Student: Which surface of cyclin-dependent kinase 2-interacting protein, from Chrysomelidae, does this nanobody cover?

Target: MQNKTGTPSKFQPLQLPQSPVASSPNKNLTGSPRVVRDIAADLYNTIQSWNSFYINGAQIVKQIAILKADNMDVYSTELEEYTNALYTCVQGLKQCEEKLQLCKHQLCALQKVGRKLEPLFISLNINEIVDLVDIIVNSYVEEFKVKEIVLENIAHAKNKDEVMFFAACWTLQPNITDQINLKVEALLVETGHKKAS

Starting nanobody: QVQLQESGGGSVQAGGSLKLSCAASGRLSSDTSLGWFRQAPGQDREFVATIFIAGPTLYADSVKGRFTISRDNAKNTGYLQMNSLKPEDTAVYYCAAAEGSVLRRPGDVDYWGQGTQVTVSS

Modelled complex:
Amino acid sequence: MQNKTGTPSKFQPLQLPQSPVASSPNKNLTGSPRVVRDIAADLYNTIQSWNSFYINGAQIVKQIAILKADNMDVYSTELEEYTNALYTCVQGLKQCEEKLQLCKHQLCALQKVGRKLEPLFISLNINEIVDLVDIIVNSYVEEFKVKEIVLENIAHAKNKDEVMFFAACWTLQPNITDQINLKVEALLVETGHKKAS
Amino acid sequence: QVQLQESGGGSVQAGGSLKLSCAASGRLSSDTSLGWFRQAPGQDREFVATIFIAGPTLYADSVKGRFTISRDNAKNTGYLQMNSLKPEDTAVYYCAAAEGSVLRRPGDVDYWGQGTQVTVSS
């Protein structure tokens, strides 16, 4: 749903202006600023991997819902195929969630050893960057729990309303809101991966 | 408009292997599934395998463990590695693509290839 086939996109085109006040850190970064910037890139790339598995899973739960709407009671080879593919999607999402947690852990380690009150890049100190990432990562952790529930229950739905409910839970991603997407954008702008809008 | 072109078909003895390729011309969207169907003489087209953009796959029971589907997204190309071939695998193999939906039934297919013959001798 987040990829180019499905607009509205979660990320808006970046609008300039640039902030000249924080210009120096991008050049020959070393130490904590470089590591934090690299962790932010890893976090973003992991979210893009999450989105690919999410989109494939959304396609699959739609087909499961269609199949079960025709026949609630009968096990079929096709239903088993879809649930196995959905399981693979959930395993991909689990790996993404684990990598996001690793990004958070790495930032927490830097927080313990770095300067705590001065901005690291533009406006945020290390504590504020950790808080921002913590909010983002916790939203994905909670969303993974939704994906697990859908995987565990959608094939066993007892009626059309239940199967549609589980398909909607997957598709809507209730824990990954527009506000979370804006926080990811803010992190990328802060760390120099995107220009300010 | 997407066009699909299969290659790699041919004749082999039972127990042999073949690798089919499917090159897509034109632009595939990021939610496009690639897959393979086959049609034996006098039969309807049957599902063989599908691969999603992120890598999850579907296989028909008759080919599971013997066939492997893969894709190279940078080249817009799908592959079907067929091992331990049996005479019942003899068919015309069609590459297929679907935008935004699961590619499992012939009705799901947005684009068909022209087909490539695979013949397995006993």

Tutor: A helical face running from the target's S52 to L67 and from T77 to C89. It mixes polar N56 and Q59, hydrophobic F53, I60 and Y82, and acidic E78 and E81. Numbering is sequential along each chain, with no antibody scheme. Every structure and outcome here comes from computation, with no experimental measurement behind it. Each step alters the best design so far, called the template.

Student: Begin with S30->D, F52->L and P106->T. The binder's F52, in CDR2, lies against the target's N56, Q59 and I60, while S30 in CDR1 and P106 in CDR3 have no lasting contacts. Does this damage binding?

Tutor: It doesn't; predicted binding improves, and this becomes the template. L52 keeps N56 and I60 but loses Q59, and the binder's framework D61 now meets the target's T77. D30 and T106 make no lasting contact, so the gain has no clear source.

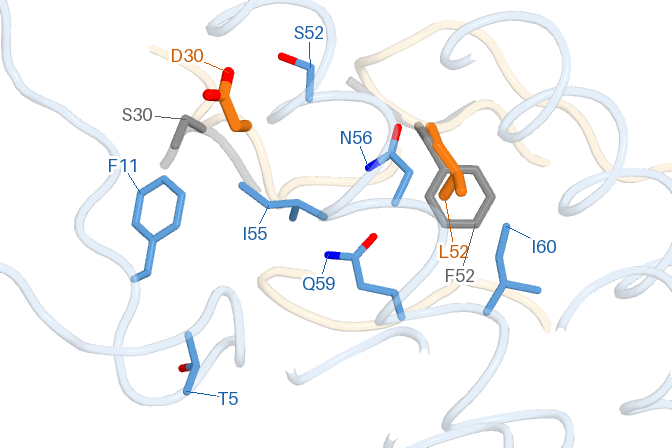
F52->L and S30->D near the target's S52, N56, Q59 and I60, with old side chains gray, new ones orange and target residues blue. Dashes in these pictures mark polar contacts in a single prediction; the text counts only contacts that most of the models share.

Student: The binder's D31, in CDR1, has a backbone hydrogen bond with the target's Q59. How would you characterise D31->T?

Tutor: Neutral: predicted binding is essentially unaltered, and the template stays. T31 keeps that bond, which suggests the acidic side chain is not needed for it.

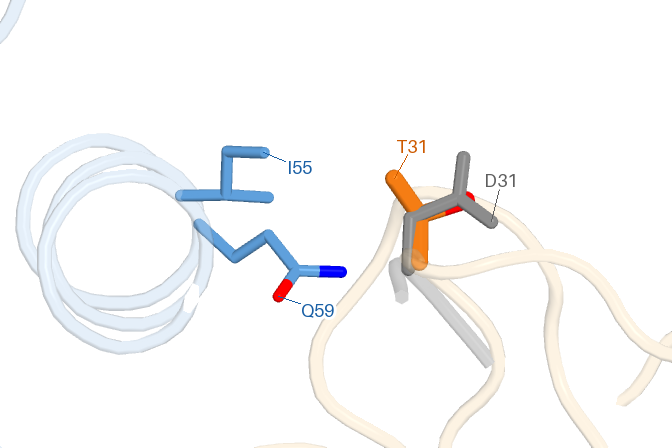
D31->T beside the target's I55 and Q59.

Student: Now D30->Y, G55->Q and R104->N. D30 has no stable partner, and G55 in CDR2 grazes the target's N56. R104 in CDR3 rests on the target's E78, E81 and Y82, forming a salt bridge with E81. Stronger or weaker?

Tutor: Much weaker in the prediction, with no reliable placement on the target. Asparagine lacks arginine's charge and reach, and the other substitutions add bulk. Any of them could be responsible.

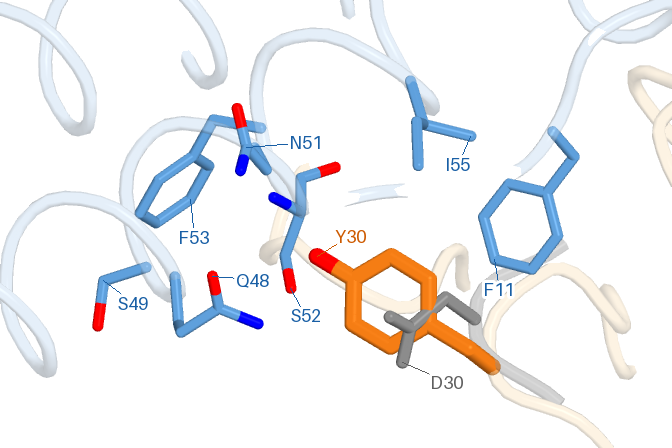
D30->Y, with the variant overlaid on the template's pose, near the target's F11, S52, F53 and I55.

Student: Do I53->T, A54->P and S101->P harm binding? In CDR2, I53 brushes the target's N56, while A54 sits against S52 and F53 and has a backbone hydrogen bond with N56. S101 in CDR3 skims the target's Q59 and Q63.

Tutor: They do; predicted binding suffers badly, and the pose becomes uncertain. Proline restricts the backbone and has no amide hydrogen to donate, so it may disrupt the bonding at 54 or distort either loop. No single substitution is isolated.

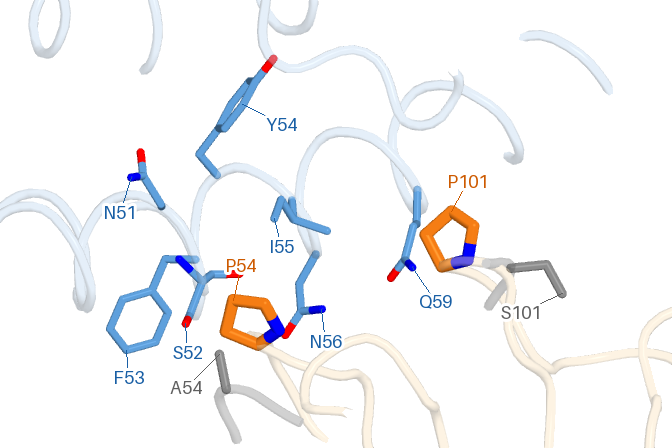
A54->P and S101->P, overlaid on the template's pose, by the target's S52, F53, N56 and Q59.

Student: The binder's P56, in CDR2, nestles against the target's A85, T88 and C89. What is the effect of P56->A alone?

Tutor: Unfavourable: predicted binding suffers, so proline stays. The pose shifts, and A56 touches the target's N56 instead. The binder gains contacts with Q59 and E78, but its A54 leaves F53 and its D61 leaves T77. Proline's ring probably both fills that patch and holds the loop in shape.

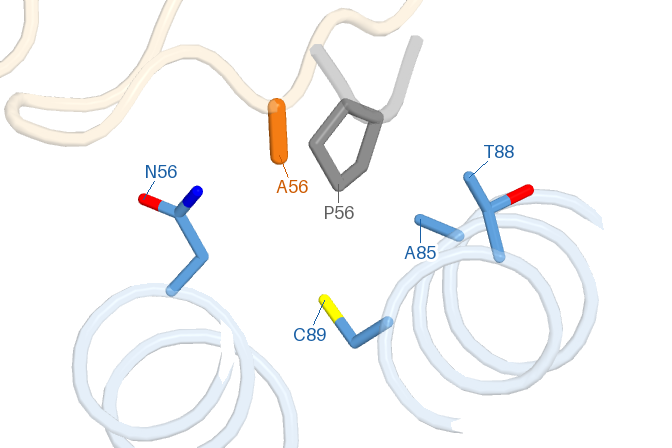
P56->A among the target's N56, A85, T88 and C89.

Student: The binder's I53 only brushes the target's N56. Is the I53->W variant stronger or weaker than the template?

Tutor: Stronger, by prediction, and it becomes the template. W53 has a backbone hydrogen bond with N56, although the binder's D61 loses T77. The large ring may help by settling the loop into a better position, since it gains no packing against the target.

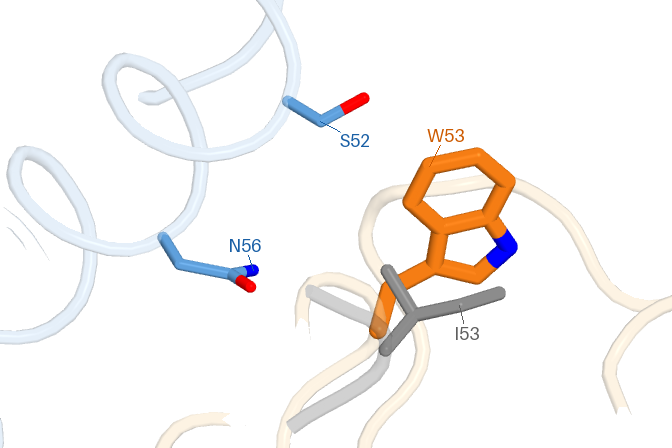
I53->W near the target's S52 and N56.

Student: Take P56->A, G100->F and R105->S. P56 rests on the target's A85, T88 and C89. In CDR3, G100 grazes the target's Q59, and R105 forms a salt bridge with E78. Is binding damaged?

Tutor: It is; predicted binding drops sharply, and the template stands. In a shifted pose, A56 retains only A85, F100 meets the target's K4, and S105 has no lasting partner. The binder's K64 gains a salt bridge with E81, but its V102 and R104 lose packing on Y82 and E81, respectively. P56->A was costly alone, and losing the E78 charge pair may compound it.

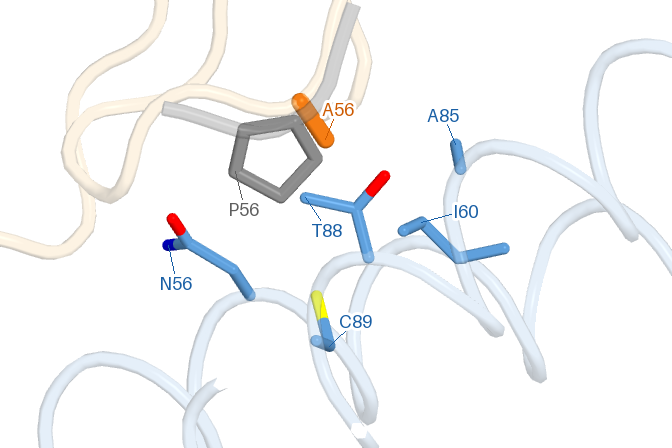
P56->A with the target's N56, I60, A85, T88 and C89.

Student: Characterise D31->N, G55->P and R104->K. D31 has its backbone bond with the target's Q59, G55 lies at the edge of N56, and R104 contacts E78, E81 and Y82.

Tutor: Very unfavourable in the prediction, with no dependable pose. Lysine keeps the positive charge but lacks arginine's flat, hydrogen-bonding tip. Proline also forbids many backbone angles open to glycine, so we cannot conclude that lysine is the problem.

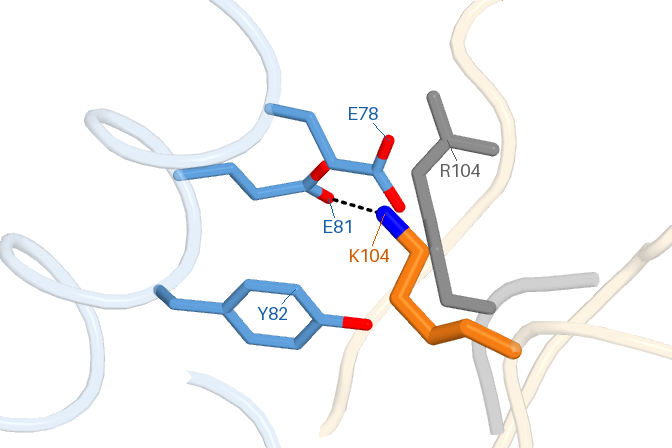
R104->K beside the target's E78, E81 and Y82.

Student: Next come D31->S, L52->N and W53->N. D31 and W53 have backbone bonds with the target's Q59 and N56, respectively, and L52 covers N56 and I60. Stronger or weaker?

Tutor: Predicted to be far weaker, and no convincing complex emerges. Asparagine at 52 is a poor partner for hydrophobic I60, and the helpful tryptophan is gone too. Both are plausible causes, though the serine may also contribute.

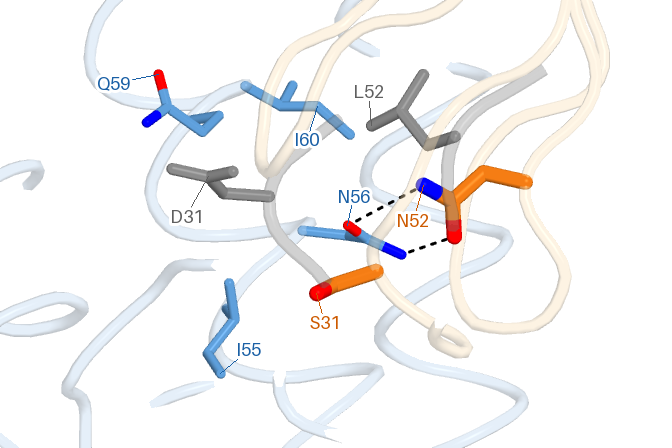
L52->N and D31->S near the target's I55, N56, Q59 and I60.

Student: The binder's L52 lies against the target's N56 and I60. Does restoring phenylalanine alone, L52->F, hurt binding?

Tutor: It doesn't; predicted binding is stable, and the template keeps leucine. F52 touches the same residues. The binder's D30 gains a backbone bond with N56, while its L58 and R104 lose packing on A85 and E81, respectively. Either hydrophobic side chain seems to serve here.

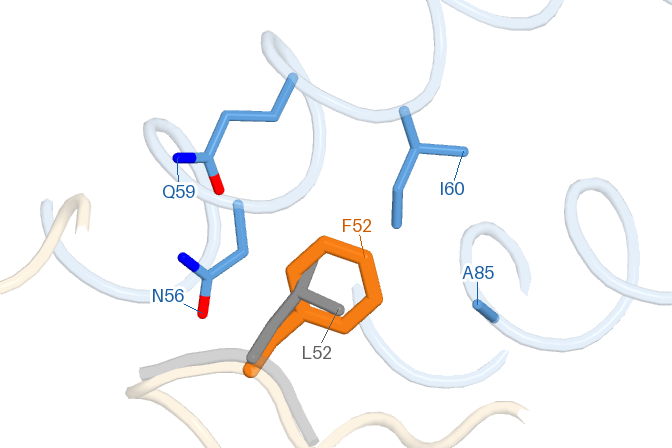
L52->F with the target's N56, Q59, I60 and A85.

Student: The binder's T57, in CDR2, makes only glancing contact with the target's A85. What is the effect of T57->L?

Tutor: Strongly unfavourable: predicted binding collapses, leaving no trustworthy pose. So light a contact doesn't explain this. Threonine's hydroxyl or branched shape may support the loop, or leucine may not fit.

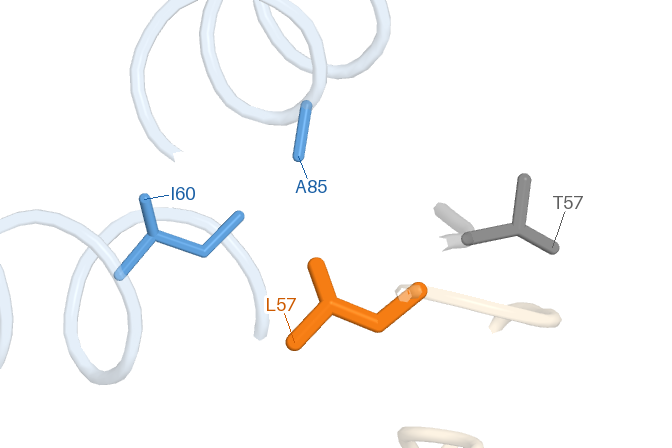
T57->L near the target's I60 and A85.

Student: Consider S33->P, L52->F and V109->A. L52 covers the target's N56 and I60, while S33 in CDR1 and V109 in CDR3 have no persistent contacts. Is this variant stronger or weaker?

Tutor: Stronger in the prediction, and it is the new template. F52 reaches Q59 as well as N56 and I60, P33 skims Q59, and A109 stays clear of the target. The binder's D30 gains a hydrogen bond with the target's S52 and a backbone bond with N56, and its S101 gains a backbone bond with Q59. Meanwhile, its L58 leaves A85, and its V102 leaves Q59 and I60. Since L52->F alone was neutral, the gain probably involves another substitution or the combination, perhaps through proline stiffening CDR1.

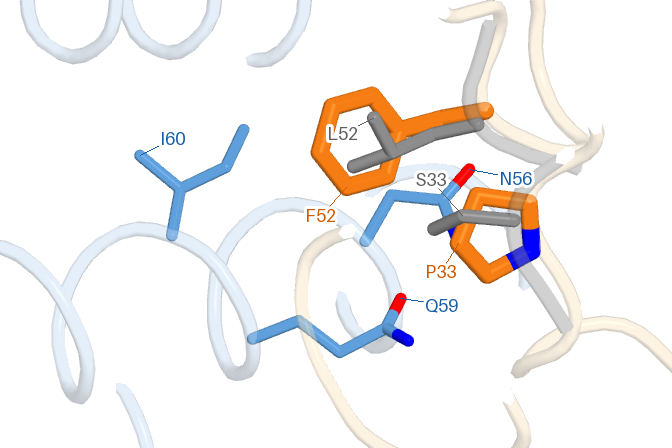
L52->F and S33->P by the target's N56, Q59 and I60.

Student: Do D30->A, L58->D and R104->Y damage binding? D30 now bonds with the target's S52 and N56 and leans on I55. L58 in CDR2 lies against the target's E81 and Y82, and R104 rests on E78 and Y82 while pairing with E81.

Tutor: They do; predicted binding suffers severely, and the placement is unreliable. Adding a negative charge beside E81 while removing its positive partner probably creates repulsion. Alanine at 30 also offers no side-chain hydrogen bond.

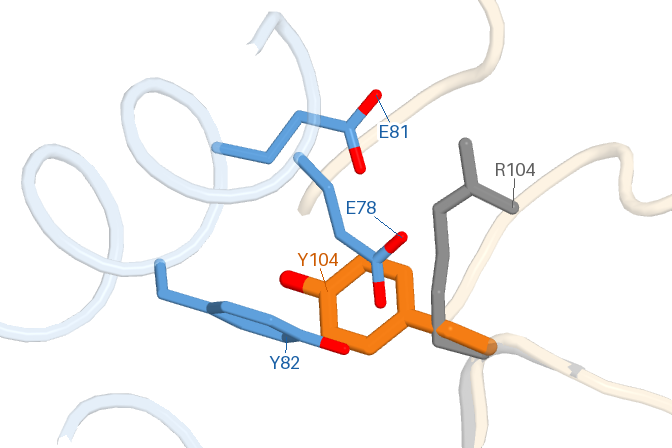
R104->Y, overlaid on the template's pose, beside the target's E78, E81 and Y82.

Student: How would you characterise D31->S, F52->A and V102->L? D31 has its backbone bond with the target's Q59, F52 spans N56, Q59 and I60, and V102 in CDR3 touches Q63 and Y82.

Tutor: Highly unfavourable for predicted binding, with no well-defined pose. Alanine likely leaves a gap over I60 that leucine or phenylalanine would fill, though the other substitutions could share the blame.

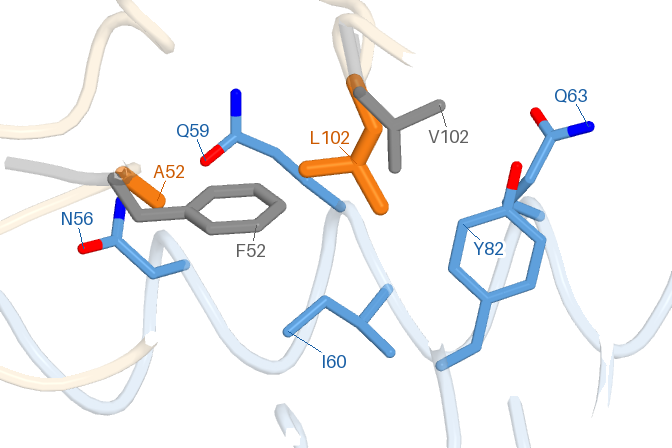
V102->L and F52->A, overlaid on the template's pose, among the target's N56, Q59, I60, Q63 and Y82.

Student: Try D30->S, F52->L and G100->F. D30 engages the target's S52, I55 and N56, F52 covers N56, Q59 and I60, and G100 grazes Q59. Stronger or weaker?

Tutor: Far weaker by prediction, so the template stays. S30 keeps only the backbone bond with N56, L52 loses Q59, and F100 merely skims Q59. Leucine served well earlier, which points toward the lost aspartate contacts or a CDR3 strained by replacing glycine. Neither explanation is tested alone.

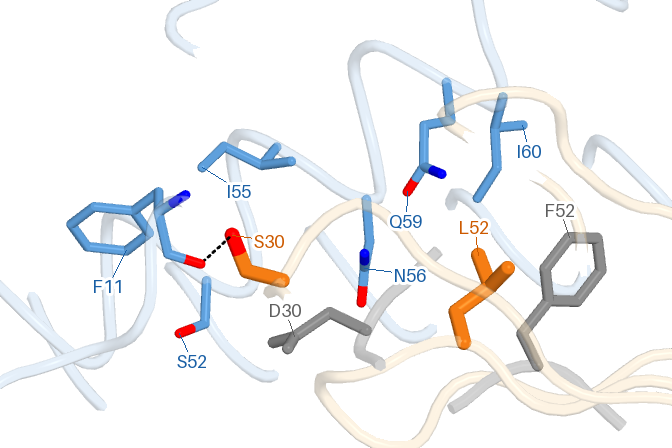
D30->S and F52->L near the target's S52, I55, N56, Q59 and I60.

Student: Which design comes out best overall?

Tutor: The template formed by S33->P, L52->F and V109->A, with a confidently modelled interface and far better predicted binding than the start. In all, it carries S30->D, S33->P, I53->W, P106->T and V109->A, with the original F52 restored.

Final nanobody: QVQLQESGGGSVQAGGSLKLSCAASGRLSDDTPLGWFRQAPGQDREFVATIFWAGPTLYADSVKGRFTISRDNAKNTGYLQMNSLKPEDTAVYYCAAAEGSVLRRTGDADYWGQGTQVTVSS

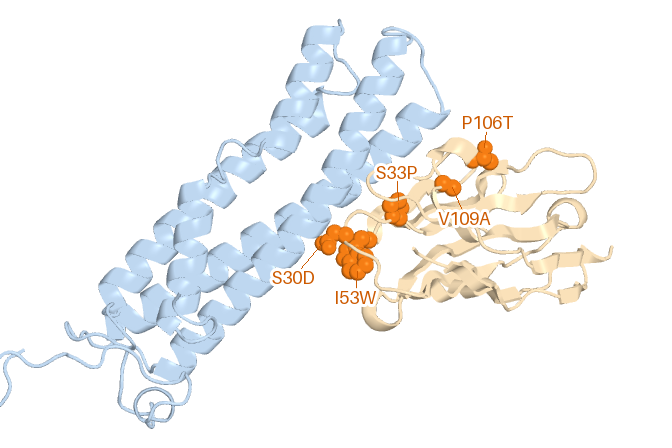
The whole final complex, with the target pale blue, the binder pale orange and side chains that differ from the start as orange spheres.

Student: So what does this target want from a binder?

Tutor: The predictions favor a well-shaped CDR2, with phenylalanine or leucine at 52 over the target's I60, tryptophan at 53, proline at 56 against A85, T88 and C89, and threonine at 57. Backbone hydrogen bonds link the binder's 30, 53 and 54 to the target's N56, and its 31 and 101 to Q59. Position 31 accepts aspartate or threonine.

Other preferences are less certain, because they rest on contacts and combined substitutions. These are aspartate at 30 facing the target's S52, a small residue at 54, hydrophobic 58 and 102 against Y82, and arginines at 104 and 105 for E81 and E78.

The predictions argue most directly against alanine at 56 and leucine at 57. More tentatively, they discourage a tiny or polar residue at 52, proline at 54, replacing the glycines at 55 and 100, and adding negative charge near the target's glutamates.